The target is the lipoprotein LppU from Mycobacteriaceae.

Target sequence: MIQRVATPKECPADVAQKFYMNPDEGQFTACLDFAWSAKDCLSIGKVTAVRATCDDTSKPNREKPVKVILNTTTNAGCGPTGGFPHAVRKFTICTETQK

Starting binder: QFEDYDTIKEYIGVDYGDNYVMLRKYKDGSYRLFVGDKEEKEDVGYYMGAVSLSKKEYEVLKKFVEKQQELNRQ

Backbone model:
Amino acid sequence: MIQRVATPKECPADVAQKFYMNPDEGQFTACLDFAWSAKDCLSIGKVTAVRATCDDTSKPNREKPVKVILNTTTNAGCGPTGGFPHAVRKFTICTETQK
Amino acid sequence: QFEDYDTIKEYIGVDYGDNYVMLRKYKDGSYRLFVGDKEEKEDVGYYMGAVSLSKKEYEVLKKFVEKQQELNRQ
């Protein structure tokens, strides 16, 4: 498994975000996923993800992780509000969208 | 694998461009990098995928973070 990649195109295509840095020691690209925690939610926008308590209605689109399904590329097996599939690495994070 | 805040031993972070970059060291001796919005410094929404940082990677990135902290103070 690659622990450091030089350029963003080297990340798996299904990562949530890519973050490029150029320290003096050489180029480094972080291949990032959403930082899910069982204890709270993420407020997911088009270009951002922000941690939130699940009942904080001041933040939109709060998603609570409820299970992980391995060896799948779809939301099949998730509840009615679906989840986040990863087509290259083949797993889905099922979530409950908070009101 | 889900994040476990109760096992964080120490962390260091810095503003870099529009982002906040944070390195965390955990009680079990592992290391991770997190990235978030600069305005939400303690509320980082991304982390380096399924791969933890090696000790060598952590030390390289820590030097980068410390150098950027100094540049931001100027």

All structures and outcomes here were computed rather than measured, with each effect judged by comparing predicted interfaces.

## Design 1: E3→T, V35→W

The variant carrying E3→T and V35→W was predicted to bind far less strongly than its parent, the starting binder. In the parent, loop residue E3 made a backbone hydrogen bond with target W36, and V35, on strand 3, lay against target F19 and L32. The variant could not be placed reliably, so its contacts are unknown. Tryptophan may have been too bulky, though the edits were not separated.

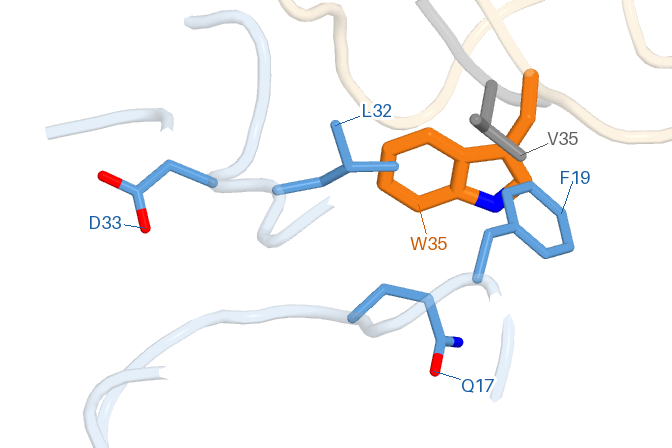
V35→W near target Q17, F19, L32 and D33, with the old side chain gray, the new one orange and target residues blue. These views use one predicted model apiece and draw its polar contacts as dashes; only those that persist from model to model count as bonds in the text.

## Design 2: N19→L

With N19→L, the binder was expected to hold the target more loosely. Both side chains reached from strand 2 to target F19, and binder F2 added a contact with target S37. Leucine might seem the better partner for an aromatic ring, and the contacts do not explain the loss.

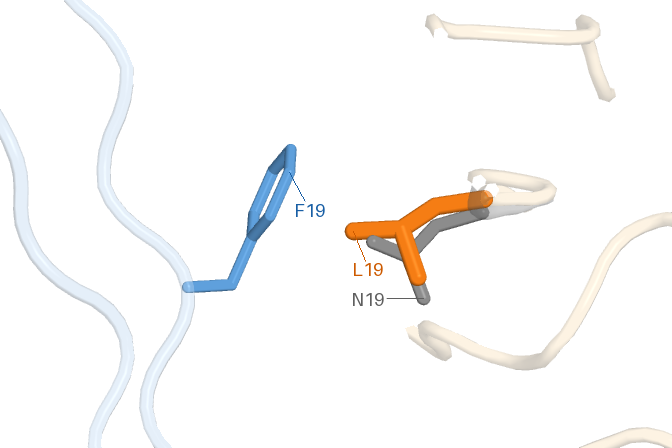
N19→L beside target F19.

## Design 3: E57→L, L61→W

Taken together, E57→L and L61→W appeared neutral for predicted binding. On the binder's helix, position 57 traded target R4 for Q3, while W61 kept the leucine's contacts with target M21 and F28 and added A30. That hydrophobic patch seemed to have room for a larger side chain, but the parent was retained.

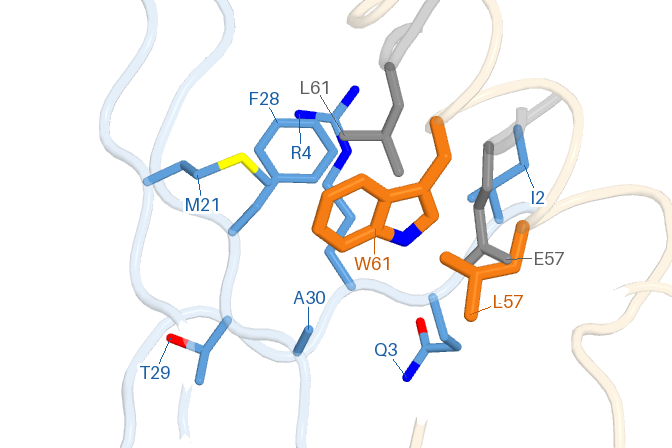
L61→W and E57→L with target Q3, R4, M21, F28 and A30.

## Design 4: D37→P, G49→Y

The D37→P, G49→Y variant was modelled as binding more strongly and became the parent. Position 37, on strand 3, had no steady target contact either way. On strand 4, G49 had offered a backbone hydrogen bond to target C31, whereas Y49 lay against target A16, Q17, L32 and F34, where binder Y46 had sat at the start.

Binder M48 also gained a backbone hydrogen bond with target A35, originally the partner of G45, and the Y47 backbone bonded to target R51. This suggests that the segment shifted register to seat the new ring, although the proline may have contributed.

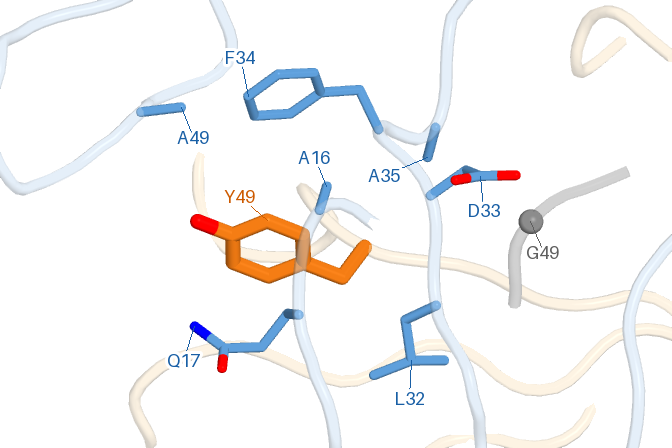
G49→Y, with the old binder laid onto the new pose, near target A16, Q17, L32 and F34.

## Design 5: L33→F, F64→M, K67→L

For L33→F, F64→M and K67→L, the prediction was looser binding. F33, on strand 3, met target F19 and A30, where leucine had only grazed the surface. On the helix, however, M64 lost the contact with target N22, and L67 gave up the salt bridge to target D24. Binder E57 also lost its bridge to target R4, and these losses plausibly outweighed the new packing.

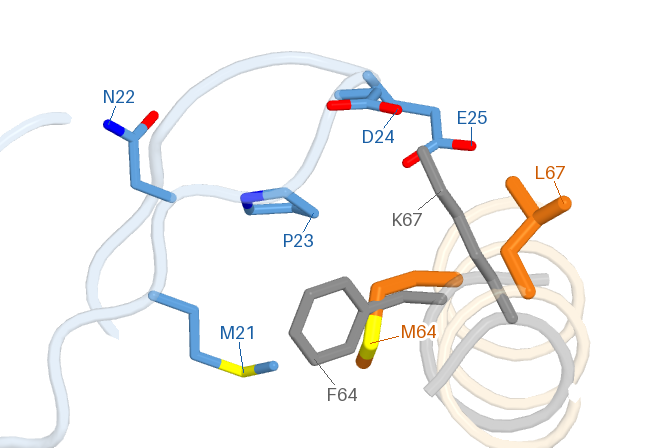
F64→M and K67→L along target M21, N22, P23, D24 and E25.

## Design 6: V51→A

On its own, V51→A favored predicted binding, and it was carried forward. Valine on strand 4 had rested against target I2 and L32, while alanine only brushed C31 and L32. Since less contact did better, the branched side chain may have crowded the strand against the target.

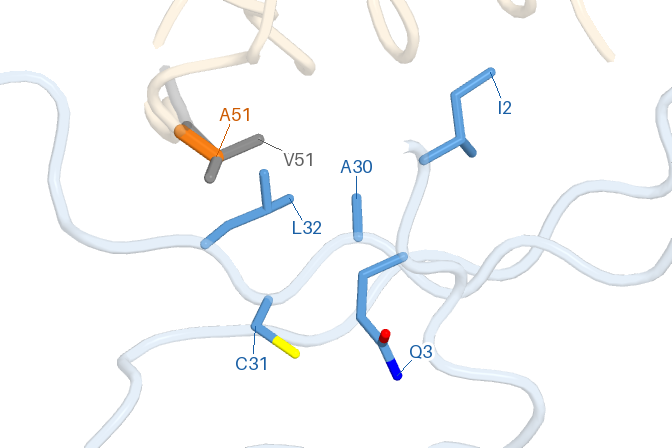
V51→A near target I2, C31 and L32.

## Design 7: F34→L, V44→L, A50→M

The variant with F34→L, V44→L and A50→M was computed to bind less strongly. L34, on strand 3, no longer reached target A35, and loop residue L44 lost a glancing contact with target R51. M50 merely preserved alanine's backbone bond to target D33 and contact with A35. The missing ring may have mattered, as may the hydrogen bonds lost between binder Y5 and target D40 and R51.

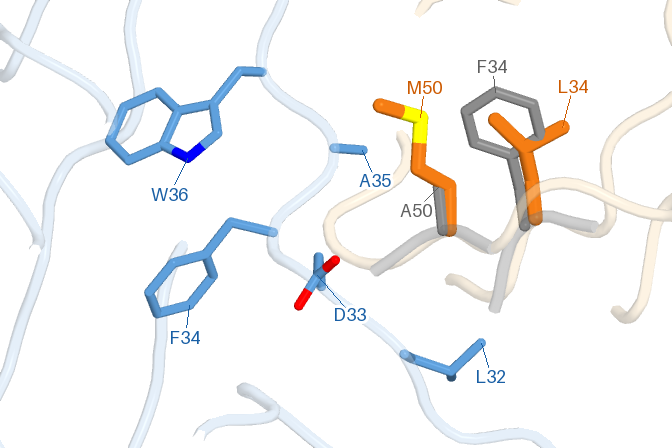
A50→M and F34→L around target D33, F34 and A35.

## Design 8: M48→T

With M48→T, predicted binding was about as tight as the parent's, and the edit was not kept. This loop position retained its backbone bond with target A35. Threonine gave up contact with target V50 but hydrogen-bonded to the backbone of target A49, apparently an even trade.

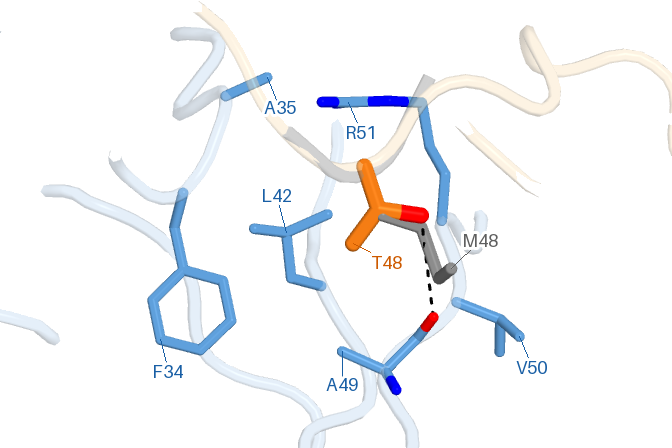
M48→T with target A35, A49 and V50.

## Design 9: F2→Y, V35→K, K67→R

As a set, F2→Y, V35→K and K67→R disfavored modelled binding. Loop residue F2 had nestled in a largely hydrophobic site, and tyrosine kept target W36, A38, P65 and V68 but lost target S37, V66, K67 and I93. K35 hydrogen-bonded to target Q17 but brought a charge beside F19 and L32. R67 bridged to target E25 as well as D24. Polar groups at the two greasy sites are the likelier cause.

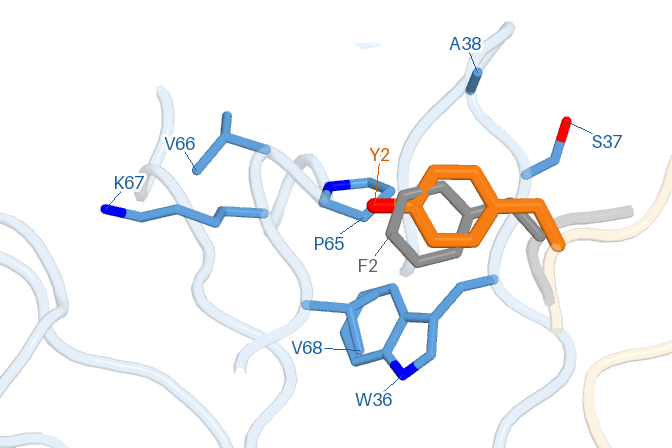
F2→Y among target W36, A38, P65 and V68.

## Design 10: K56→Y, L61→Q

The K56→Y, L61→Q variant was predicted to bind less strongly. Helix position 56 made no stable target contact with either side chain. Q61 still touched target F28 but lost M21, so the cost probably came from putting an amide on a hydrophobic patch.

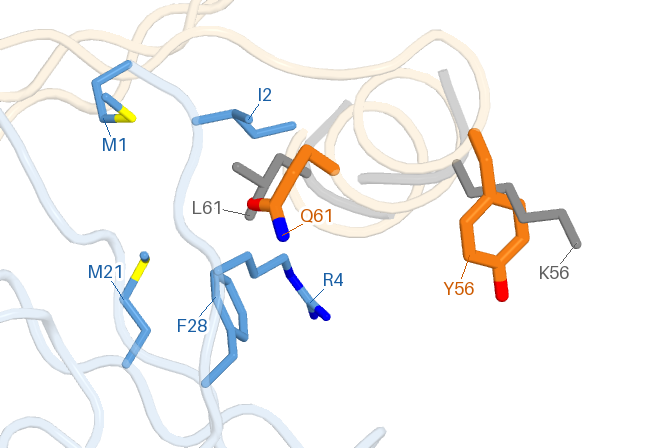
L61→Q and K56→Y with target M1, I2, R4, M21 and F28.

## Design 11: Y49→G, A50→S

For Y49→G with A50→S, the computed hold on the target loosened. Serine preserved alanine's backbone bond to target D33 and contact with A35. Glycine, however, vacated the site formed by target A16, Q17, L32 and F34, and binder Y47 lost its backbone bond to target R51. The missing side chain at 49 is the simplest explanation.

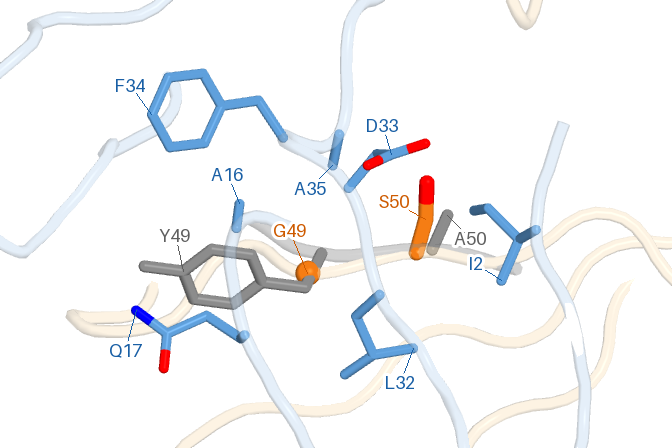
Y49→G and A50→S near target A16, Q17, L32, D33, F34 and A35.

## Design 12: Y49→F, F64→L

Together, Y49→F and F64→L worked against predicted binding. F49 touched the same target residues as tyrosine. L64 stayed on target P23 but exchanged M21 and N22 for G26 and F28, while binder E57 and V60 lost their target contacts. That points toward a disturbed helix, without excluding a cost from the lost hydroxyl.

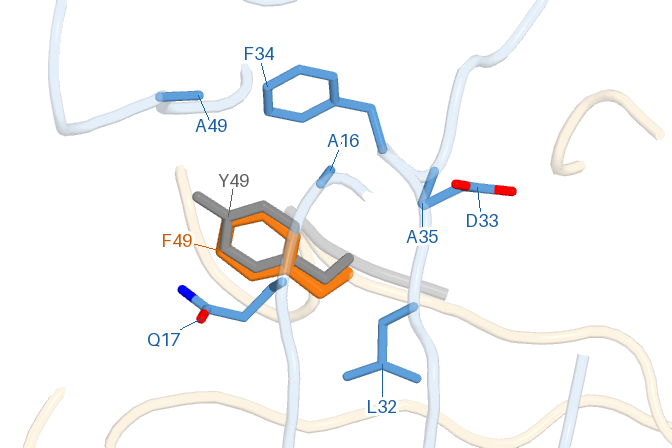
Y49→F against target A16, Q17, L32 and F34.

## Design 13: K56→E

The K56→E variant was expected to bind about as strongly as the parent, which stayed. Neither side chain engaged the target steadily, probably explaining why reversing the charge mattered so little. A new salt bridge between binder K63 and target E25 brought no clear benefit.

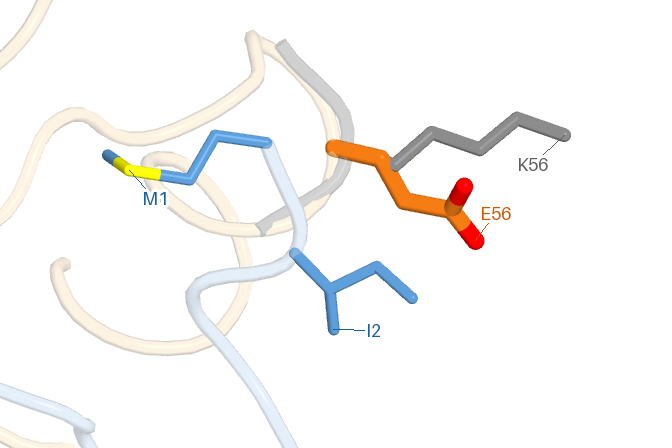
K56→E with target M1 and I2.

## Design 14: V35→W, A51→L, V60→Q

With V35→W, A51→L and V60→Q, modelled binding became far looser. W35 added target Q17 to F19 and L32, and L51 reached target Q3 and A30. On the helix, Q60 left target P23 and E25 to hydrogen-bond with R4. Crowding seems plausible: both designs containing W35 fared very poorly, and position 51 had earlier benefited from shrinking. Still, no one edit can take the blame.

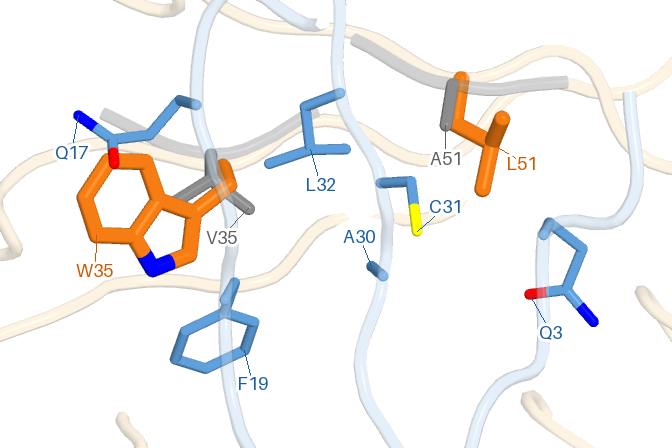
V35→W and A51→L among target Q3, Q17, F19, A30 and L32.

## Design 15: Y47→A, M48→A, K56→F

In combination, Y47→A, M48→A and K56→F favored predicted binding, and all three passed into the parent. The loop kept its backbone bonds, from A47 to target R51 and from A48 to target A35. A48 touched target L42 as well as A49 and V50, while F56 found no lasting partner.

Nearby, binder Y49 gained a hydrogen bond to the backbone of target A49, and binder E40 met target V50. Smaller side chains may have let the loop settle closer, though no edit was tested alone.

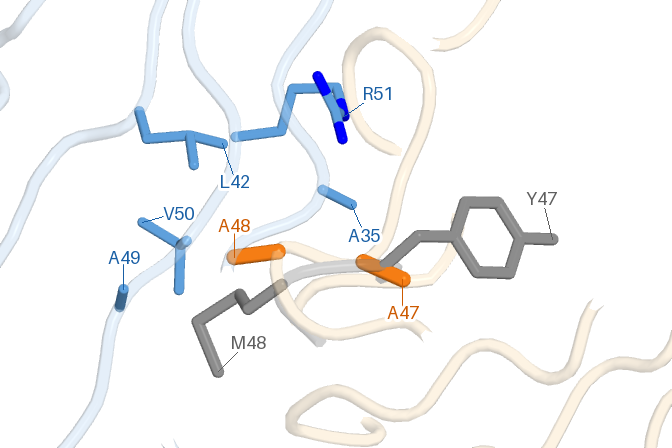
M48→A and Y47→A beside target A35, L42, A49, V50 and R51.

## Design 16: V35→L, S52→L

The V35→L, S52→L variant was computed to bind less strongly. L35 touched target F19 and L32 just as valine had, and L52, on strand 4, firmed up a marginal contact with target M1. Elsewhere, binder Y5 lost packing against target K39 and D40, and binder Y16 against target M21. The added bulk may have nudged the binder out of position.

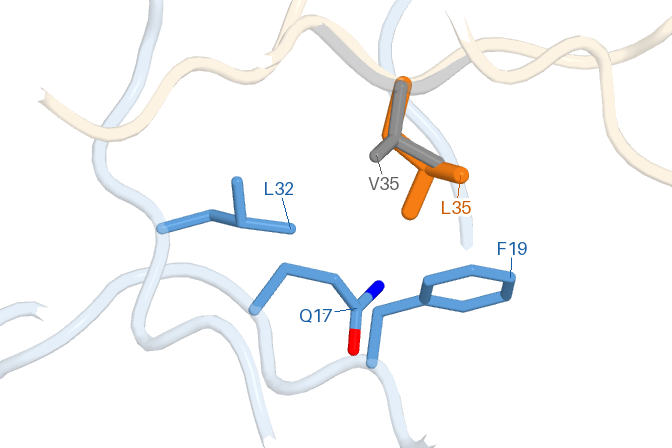
V35→L with target Q17, F19 and L32.

## Design 17: A47→R, Y49→F

For A47→R with Y49→F, looser binding was predicted. R47 kept the backbone bond to target R51. F49 retained the ring's contacts and added target T48, but lost the hydrogen bond to the backbone of target A49. Either that loss or a positive charge near target R51 could have contributed.

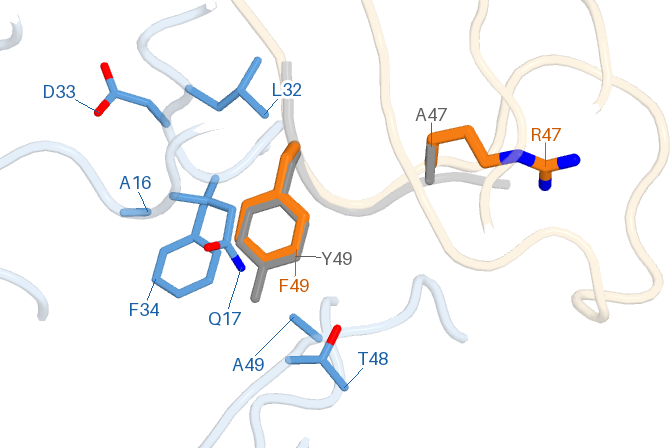
Y49→F and A47→R with target Q17, L32, F34, T48 and A49.

## Design 18: A47→L

By itself, A47→L appeared neutral for modelled binding and was not adopted. The bond to target R51 came from the backbone and survived, and the leucine side chain made no target contact of its own.

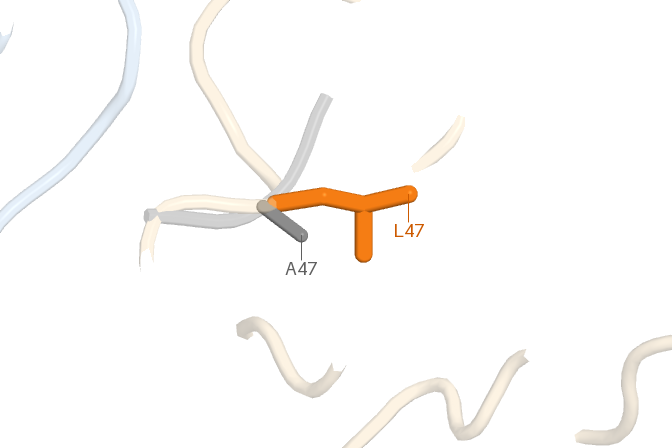
A47→L, with no target residue close enough to be drawn.

## Design 19: Y49→L, V60→I

The Y49→L, V60→I variant was predicted to bind about as strongly as the parent, which was retained. L49 held target Q17, L32 and F34 but lost A16 and A49, including the hydrogen bond. I60 lay against target P23 and E25 like valine. Unless isoleucine compensated, filling the site at 49 seems to matter more than making that bond.

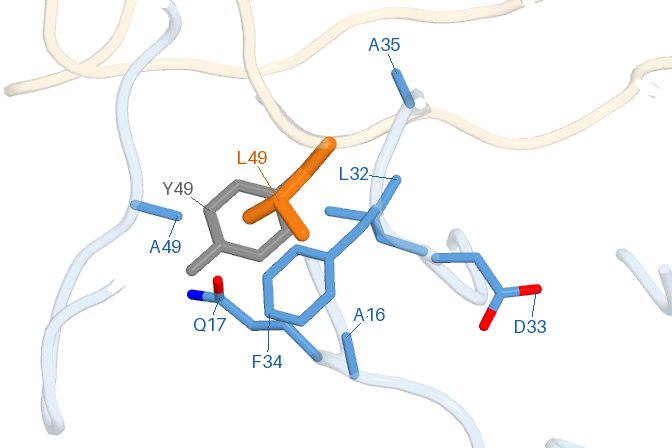
Y49→L among target A16, Q17, L32, F34 and A49.

## The final design and what LppU favors

Design 15 was the best overall, with predicted binding far better than that of the starting binder. It carried D37→P, Y47→A, M48→A, G49→Y, V51→A and K56→F.

Final binder: QFEDYDTIKEYIGVDYGDNYVMLRKYKDGSYRLFVGPKEEKEDVGYAAYAASLSKFEYEVLKKFVEKQQELNRQ

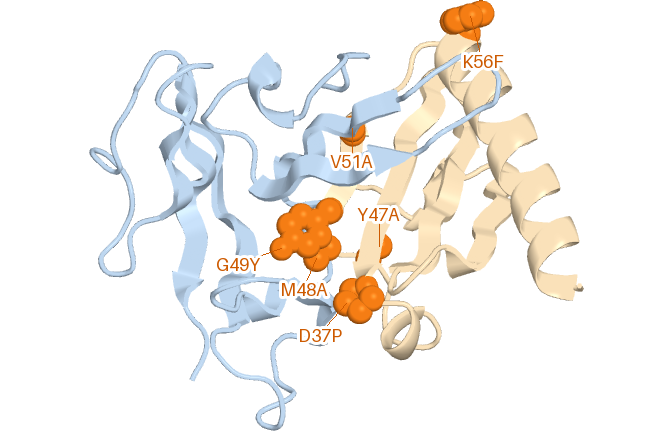
The whole final complex, with the target pale blue, the binder pale orange and side chains that differ from the start as orange spheres.

The predictions favor a binder that pairs its backbone with target D33, A35 and W36, through positions 50, 48 and 3, and places a substantial hydrophobic side chain at 49 against target Q17, L32 and F34. The best design had tyrosine there, and leucine was tolerated alongside V60→I, whereas designs with glycine or phenylalanine ranked lower. Small neighbors suit this anchor, most clearly alanine at 51. The side chains at 47 and 56 appear to matter little.

Around that core, the predictions favor keeping binder F2 against target W36, N19 and V35 against target F19, a hydrophobic residue at 61 against target M21 and F28, F64 against target M21 and P23, and a positive charge at 67 near target D24. They argue against extra bulk at 35 or 51 and added polarity at 2, 35 or 61, though much of that evidence came from combined edits.